The target is an SH3b domain-containing protein from Altererythrobacter.

Target sequence: MRMRWLLSILVITIGLGAFTPTSAQDSEVPYWASIASPEVRMRVGPSRDFPIEWVYKRRGLPIRVVRVQESWRLVEDPEGTRGWMASSLLSRERTALVIGEGLVALRDGASEQASLKWNVEPGVVGKLGACNSGWCEFDVEGRTGWVPEVRLWGTGAP

Starting binder sequence: MKKGVLYMAESEKANIYLYISKDNKIFLSVIYYDGTKKSVLGHLKQVKDYIDEEDSDEKQAEKIIKFYFGEDLPVEEIN

Here is the predicted structure of the unmutated complex.
């Protein structure tokens, strides 16, 4: 009869320690992404109830994701502007933006001695391939070749 | 009060985001870890007597969050 008092005390303590909220932004960020929609709104906070700060009309623009909140991403653009975008309008597809002054050669090999295939203007976006020894594979609308990594934004560690 | 920046506070159940616009609007969202959301659109005049303008910007943000959410939580400026 006295043992029944001990069993009723132990039942309550099991459930309180099992729920551990984890901030996903600190465990998975930063990472490279790109804009997947022809138009995306950048907001000042991670919901549709926050004001719009900018409207981007740059499908394929590379961005750095630096925080995650549910379906929202705090992103940084090539100019260092930060704001929140809906994750459904973003892609993990790697792209890069041509930066710097003047035309850059898209070459048939990862060398300054390799033959020129195409000239590319600053501000052009392309699909980013492998980078090795200061050169990256780059694809501008099916025109492929190698570009100096220093002429690209969206490469290296995020 | 610093305006035009995003504050975040973390509780056991939710992340709370606070933004004060230049025209003194309060945008606050409580984003629960189960994915549900509650949002408030307010104005600084509604909390004027609850906050102290001589406090730090972070302390003022913490008091605004406490006014709407009911918990005293430290804040982080997000950028």

All structures and effects on binding described here are computed predictions, not laboratory measurements.

## Variant 1

Q: What does p.Tyr19Arg do in the binder's second strand?

A: It is predicted to be very harmful. Tyr19 rests against the target's Val44 and Phe50, whereas the arginine variant cannot be placed reliably on the target. A flexible, charged side chain is probably a poor substitute for a ring on this hydrophobic patch.

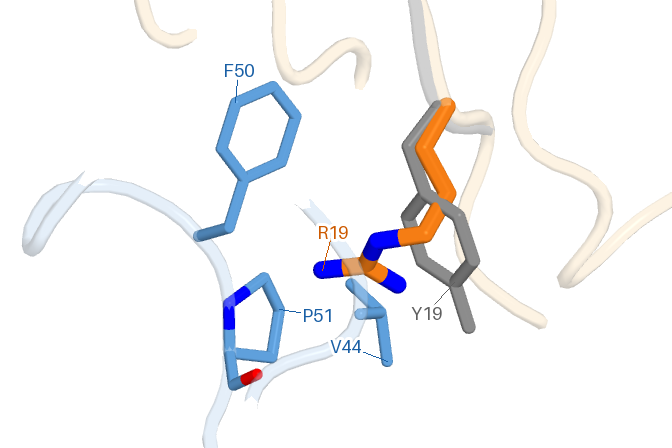
p.Tyr19Arg overlaid on the earlier pose near target Val44, Phe50 and Pro51, with the old side chain gray, the new one orange and target residues blue. Dashes in these pictures mark polar contacts in a single prediction; the text follows the consensus of the predictions, so the two can differ.

## Variant 2

Q: How does p.Lys37Gly, in the fourth strand, fare?

A: It is predicted to be harmless, and the starting design remains the current lead. Lys37 forms a salt bridge with target Asp49, while glycine makes no lasting contact. That charge pair seems to contribute little.

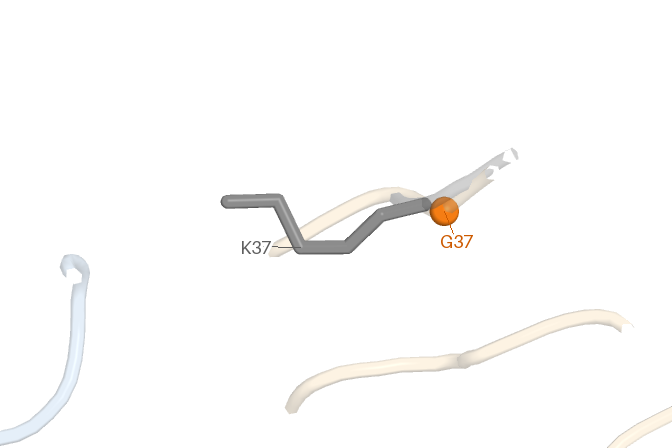
p.Lys37Gly, with no target residue near enough to draw.

## Variant 3

Q: What follows from p.Tyr17Asn in the second strand?

A: The variant ranks lower. Like tyrosine, Asn17 touches target Pro46 and Phe50 and hydrogen-bonds to Gln69, but it no longer packs against that glutamine. Binder Asn15 also loses its hydrogen bond to Gln69, and Ile31 its contact there, although Leu6 gains target Pro46. The large ring may help organize the packing around Gln69.

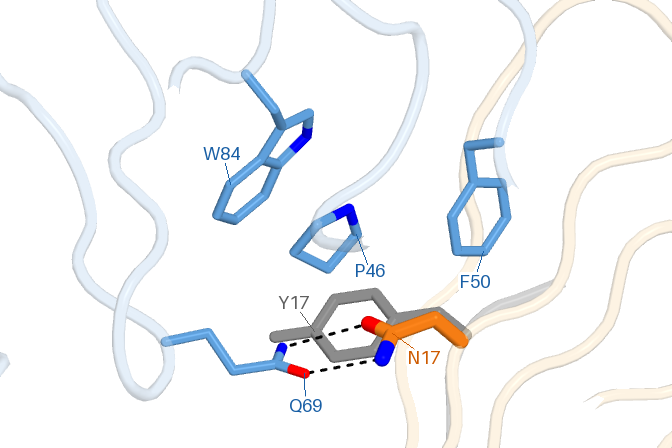
p.Tyr17Asn beside target Pro46, Phe50, Gln69 and Trp84.

## Variant 4

Q: What is the effect of p.Glu12Arg in a binder loop?

A: The ranking hardly moves, and the mutation is not kept. Neither side chain holds a contact with the target, which may explain why reversing the charge is tolerated.

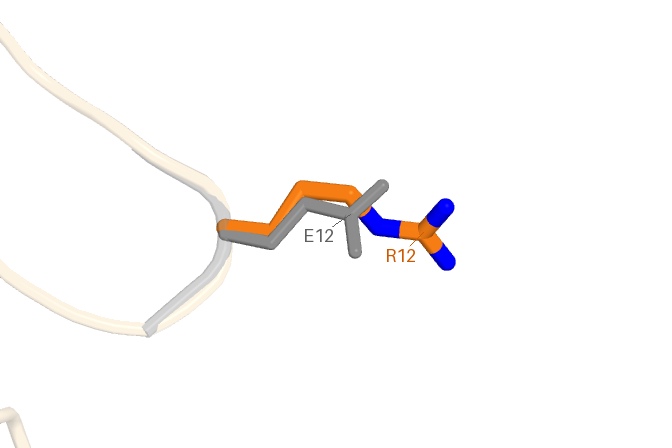
p.Glu12Arg, with no target residue in drawing range.

## Variant 5

Q: How does p.Ile31Phe, in the third strand, compare?

A: It is predicted to be helpful, and this variant becomes the current lead. Phe31 keeps isoleucine's contacts with target Pro46 and Gln69 and extends to Glu70. The binder repositions, so that its Tyr17 leaves target Phe50 and its Ser39 stops packing against Asp49. The broader ring plausibly covers enough surface to outweigh those losses.

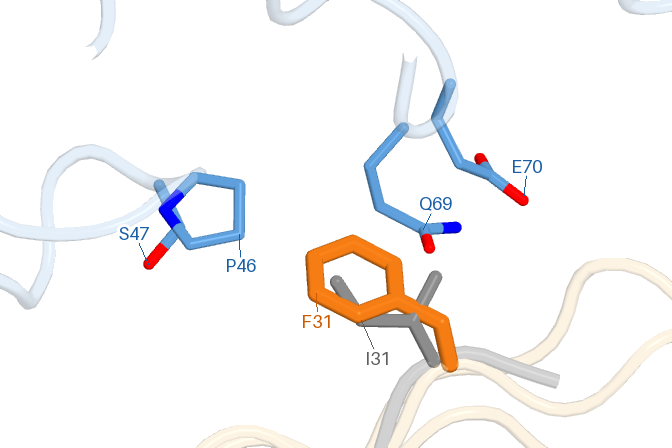
p.Ile31Phe near target Pro46, Ser47, Gln69 and Glu70.

## Variant 6

Q: What happens with p.Leu6Phe/p.Lys66Ala/p.Phe69Leu?

A: The binder is far less likely to bind, by the model. Leu6, in the first strand, lies against target Gly45, Phe50 and Trp84. Phe6 keeps Trp84 but otherwise meets Val44, Leu74, Arg82 and Gly83. As the pose changes, binder Met8 reaches target Arg67 and binder Glu76 loses its salt bridge to it.

Binder positions 66 and 69, in the second helix, make no lasting target contact before or after. The bulkier Phe6 may displace the binder, but the helix mutations could also contribute.

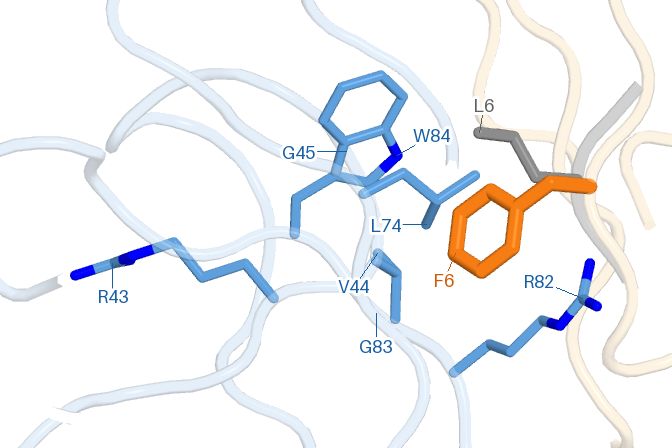
p.Leu6Phe with target residues including Val44, Gly45, Leu74, Arg82 and Trp84.

## Variant 7

Q: What does p.Asn15Asp do in the second strand?

A: The model finds it harmless, and the current lead stays. Asp15 preserves asparagine's hydrogen bond to target Gln69 and also leans against it in a shifted pose. Either short polar side chain appears able to partner this glutamine.

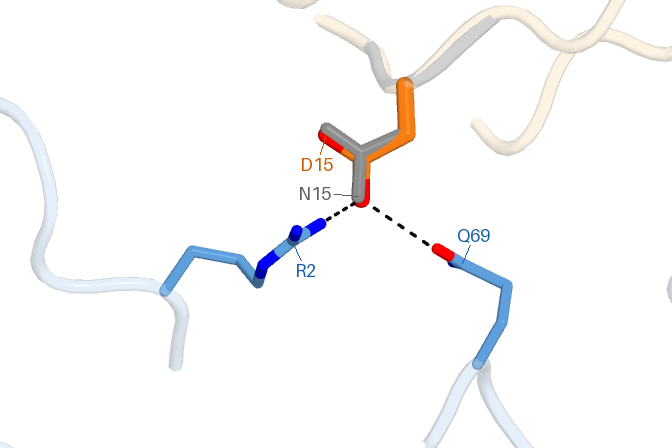
p.Asn15Asp with target Arg2 and Gln69.

## Variant 8

Q: How does p.Asp34Met, in a loop, fare?

A: It is predicted to be harmful. Neither residue has a persistent target contact, and binder Ser39 even regains its packing against target Asp49. The contacts do not explain this result.

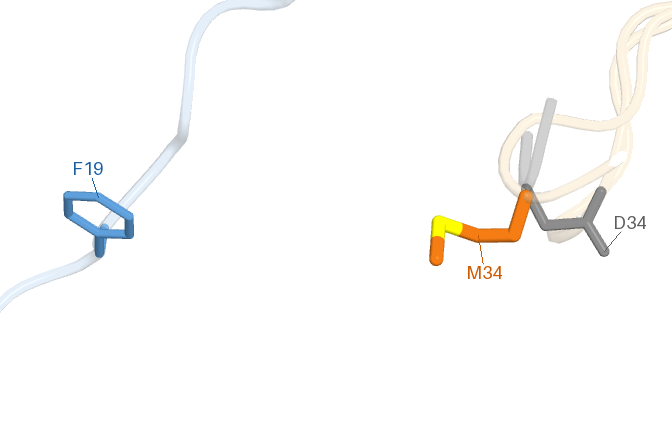
p.Asp34Met with target Phe19.

## Variant 9

Q: What comes of p.Tyr68Ile in the second helix?

A: This variant ranks about level with the current lead and is not adopted. The pose moves, but neither side chain engages the target, consistent with a position outside the interface.

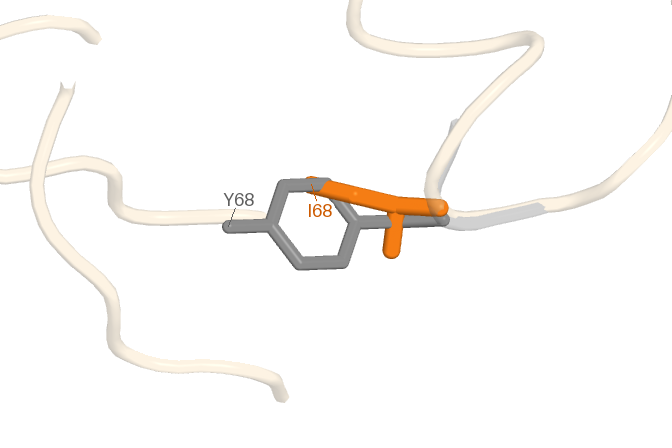
p.Tyr68Ile, with no target residue close enough to show.

## Variant 10

Q: What is the effect of p.Tyr17Trp/p.Phe31Asn/p.Asp34Met?

A: The combination ranks far lower. In the current lead, Tyr17 contacts target Pro46, Gln69 and Trp84. Tryptophan keeps these and adds Phe50, but loses the hydrogen bond to Gln69. Asn31 gives up target Pro46 and only grazes Gln69 and Glu70, while Met34 makes no lasting contact. Losing the hydrogen bond and the Phe31 ring could both matter, and p.Asp34Met is already unfavorable alone.

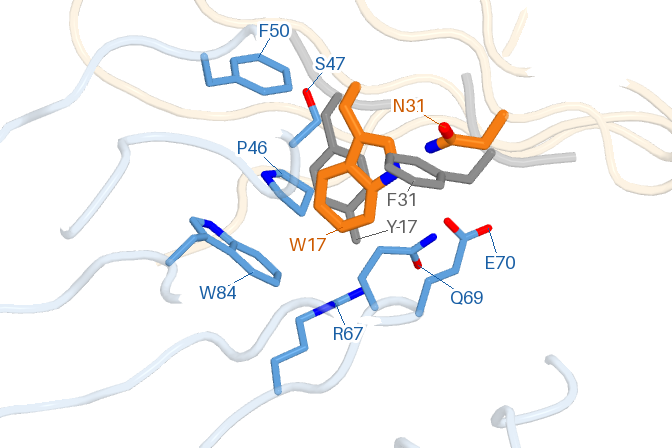
p.Tyr17Trp/p.Phe31Asn with target residues including Pro46, Phe50, Gln69, Glu70 and Trp84.

## Variant 11

Q: What does p.Lys37Ile do in the fourth strand?

A: The model predicts considerable harm. Lys37 has no stable target contact in the current lead, and Ile37 just brushes target Glu70. The binder shifts, bringing its Phe27 against target Asp49. Since glycine was tolerated in the starting design, a branched hydrophobic group near acidic residues may be the problem, though the contacts hardly account for so large a drop.

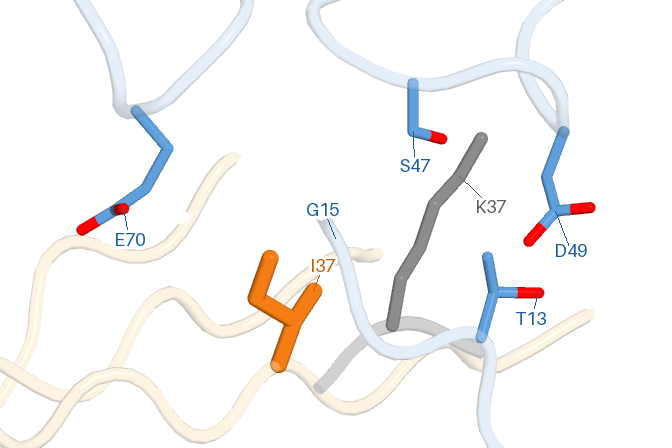
p.Lys37Ile with target residues including Ser47, Asp49 and Glu70.

## Variant 12

Q: How does p.Leu6Met, in the first strand, compare?

A: It makes the binder less likely to bind, by the model. In an altered pose, Met6 retains target Phe50 but loses Gly45 and Trp84. Both side chains are hydrophobic, so leucine's branched shape probably fits this site better.

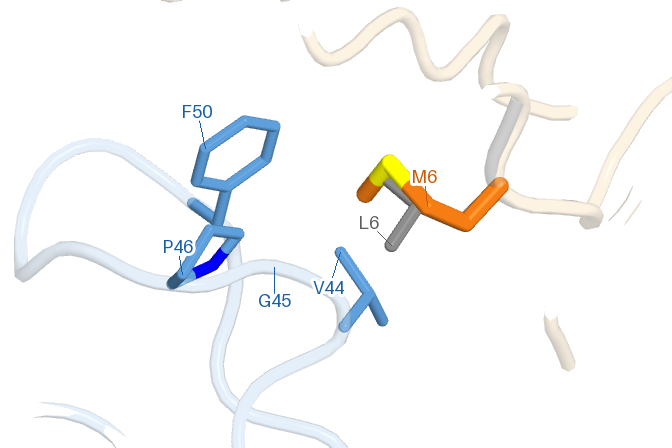
p.Leu6Met near target Val44, Gly45, Pro46 and Phe50.

## Variant 13

Q: What follows from p.Phe27Tyr/p.Tyr33Lys/p.Leu41Lys?

A: The variant ranks higher and becomes the current lead, with all three mutations carried forward. The pose shifts, yet Tyr27 in the third strand keeps phenylalanine's contacts with target Phe50 and Pro51. Loop position 33 still has no lasting target contact.

In the fourth strand, Lys41 lies against target Asp49, which leucine did not engage. A positive charge may suit that acidic neighbor, but no salt bridge is predicted, and no single mutation can be credited.

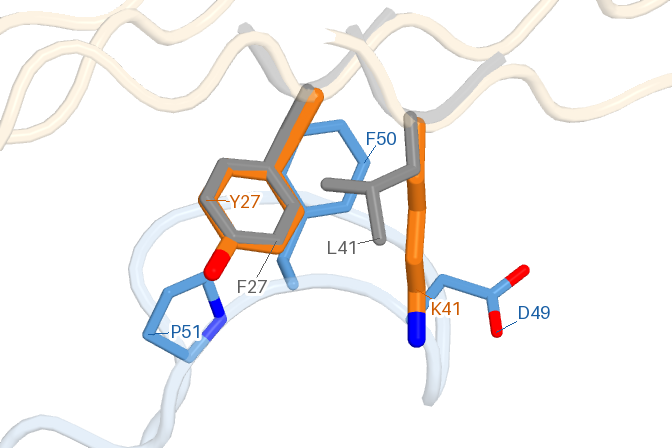
p.Phe27Tyr/p.Leu41Lys beside target Asp49, Phe50 and Pro51.

## Variant 14

Q: What happens with p.Tyr17Phe in the second strand?

A: This mutation is predicted to be harmful. The ring still meets target Pro46, Gln69 and Trp84, but without the hydroxyl its hydrogen bond to Gln69 disappears. Binder Tyr19 also loses target Pro51, while Ser39 gains packing against Asp49. Together with the asparagine variant, this suggests that position 17 benefits from both ring and hydrogen bond.

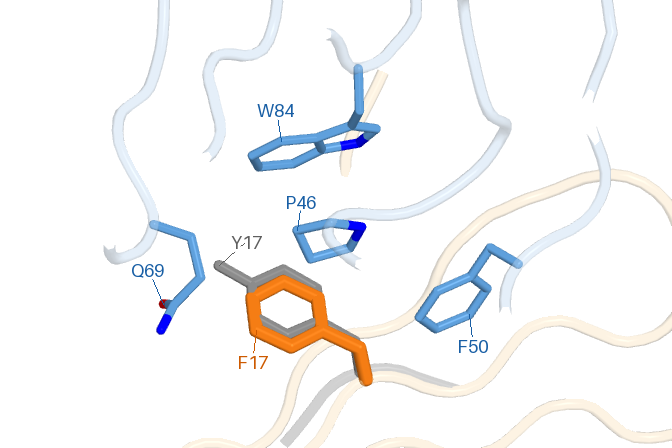
p.Tyr17Phe with target Pro46, Phe50, Gln69 and Trp84.

## Variant 15

Q: How does p.Leu6Val, in the first strand, fare?

A: It ranks far below the current lead. Val6 loses leucine's contacts with target Gly45, Phe50 and Trp84 and only skims Val44. Being one carbon shorter, valine probably cannot reach the aromatic rings.

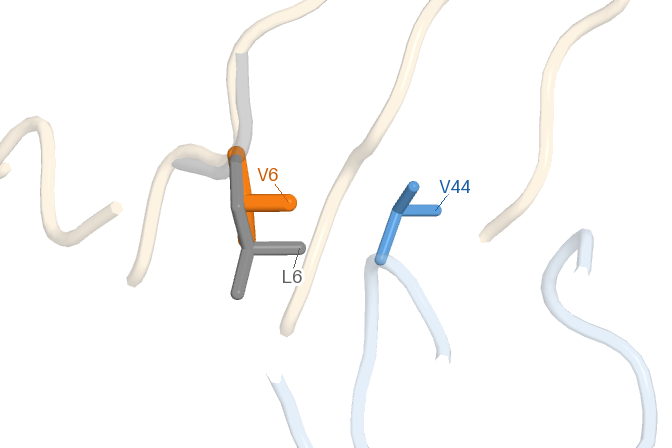
p.Leu6Val near target Val44.

## Variant 16

Q: What comes of p.Tyr17Met/p.Phe31Thr/p.Ile78Gln?

A: By the model, this variant is much less likely to bind. It has no dependable pose, so its new contacts are unknown. It removes both binder rings that meet target Pro46 and Gln69, along with the loop isoleucine resting on target Arg67. The lost packing is a plausible cause, but the mutations' effects cannot be separated.

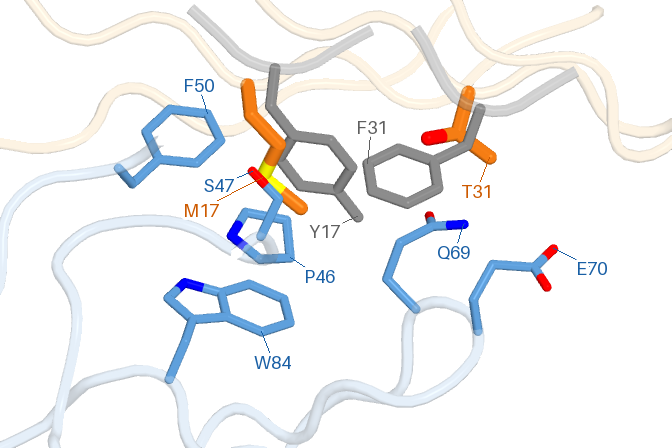
p.Tyr17Met/p.Phe31Thr overlaid on the earlier pose, with target residues including Pro46, Gln69, Glu70 and Trp84.

## Variant 17

Q: What does p.Val30Ile do in the third strand?

A: It is predicted to be helpful and joins the current lead. Neither residue holds a target contact, so the interface offers no direct explanation. The extra carbon might improve packing within the binder, steadying the strand that carries Tyr27 and Phe31.

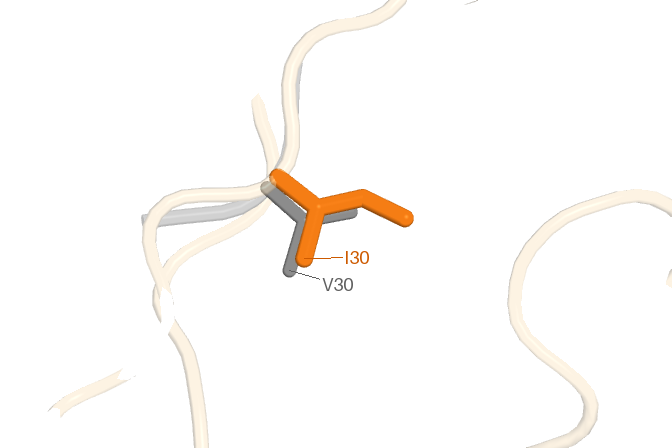
p.Val30Ile, with no target residue near enough to draw.

## Variant 18

Q: What is the effect of p.Tyr19Trp/p.Tyr27Asn/p.Ser39Thr?

A: Together these mutations are predicted to be very harmful. Trp19 keeps tyrosine's contacts with target Val44, Phe50 and Pro51. Asn27 retains Phe50 but loses Pro51, and it hydrogen-bonds to the backbone of target Asp49. Thr39 preserves serine's hydrogen bond to Asp49 and adds packing there. The new contacts may not make up for the ring lost at position 27, though crowding by tryptophan or threonine is also possible.

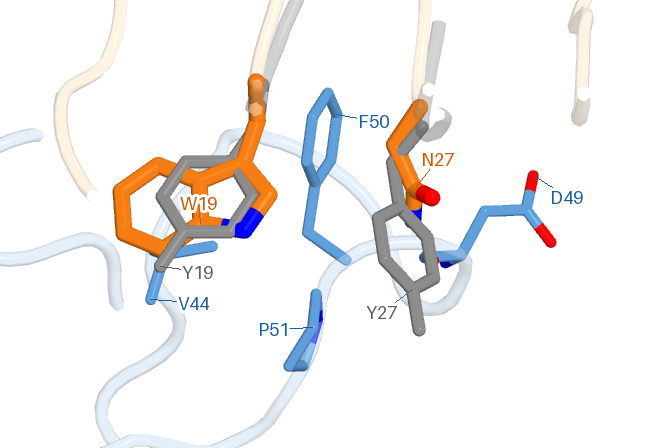
p.Tyr19Trp/p.Tyr27Asn with target Val44, Asp49, Phe50 and Pro51.

## Variant 19

Q: How does p.Phe31Met/p.Lys37Arg/p.Asn79Gly compare?

A: It ranks much lower, leaving the current lead in place. Met31 keeps target Pro46 and Gln69 but loses Glu70. Lys37 now lies against that glutamate, and Arg37 turns the contact into a salt bridge. At the binder's tail, Asn79 grazes target Arg82, and glycine grazes both Arg82 and Leu74. Binder Tyr17 also regains target Phe50. Loss of the Phe31 ring may outweigh the added salt bridge, but this variant does not isolate it.

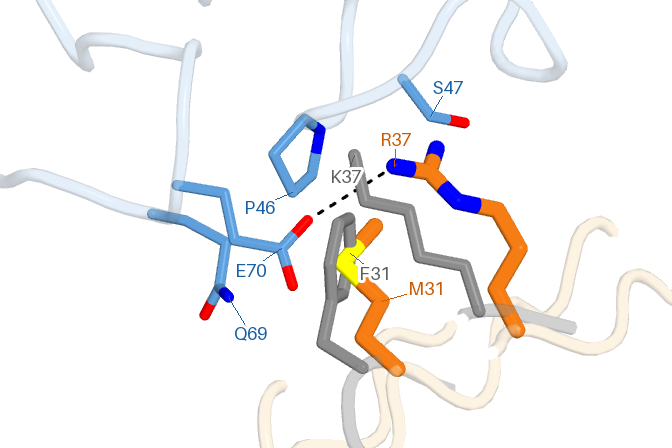
p.Phe31Met/p.Lys37Arg near target Pro46, Ser47, Gln69 and Glu70.

## The resulting design

The best design is variant 17, which carries p.Phe27Tyr/p.Val30Ile/p.Ile31Phe/p.Tyr33Lys/p.Leu41Lys. It ranks far higher than the start, and its interface is predicted with confidence.

Final binder sequence: MKKGVLYMAESEKANIYLYISKDNKIYLSIFYKDGTKKSVKGHLKQVKDYIDEEDSDEKQAEKIIKFYFGEDLPVEEIN

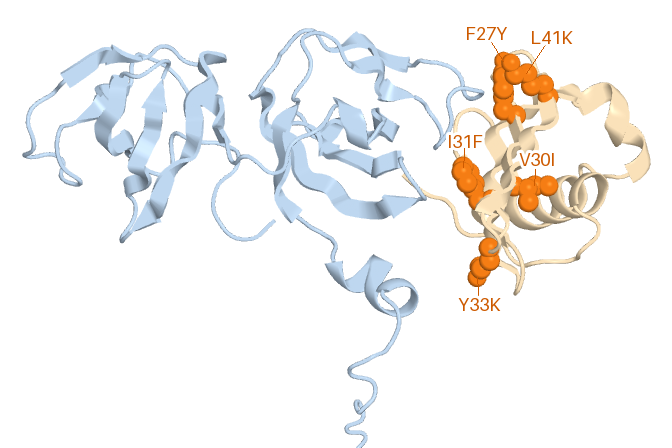
The whole final complex, with the target pale blue, the binder pale orange and side chains that differ from the start as orange spheres.

## What the predictions favor

The predictions favor binder strands that lay well-fitted hydrophobic and aromatic side chains over the target's loop from Val44 to Pro51 and the nearby Gln69 and Trp84. Binder position 6 prefers leucine against target Gly45, Phe50 and Trp84. Position 17 prefers tyrosine, which combines ring packing with a hydrogen bond to target Gln69. Phenylalanine at 31 spans target Pro46, Gln69 and Glu70, while tyrosines at 19 and 27 cover target Phe50 and Pro51.

Around these, binder position 15 accepts asparagine or aspartate opposite target Gln69. Binder Ser39 and Lys41 meet target Asp49, and binder Glu76 and Ile78 meet target Arg67, although none of these four is tested alone. Behind the interface, isoleucine is favored over valine at binder position 30.

The predictions argue against shortening or reshaping binder Leu6, removing the ring or hydroxyl of Tyr17, and placing arginine at 19, methionine at 34 or isoleucine at 37. Every combination that gives up the ring at 27 or 31 also ranks far lower, even when it adds a hydrogen bond or salt bridge.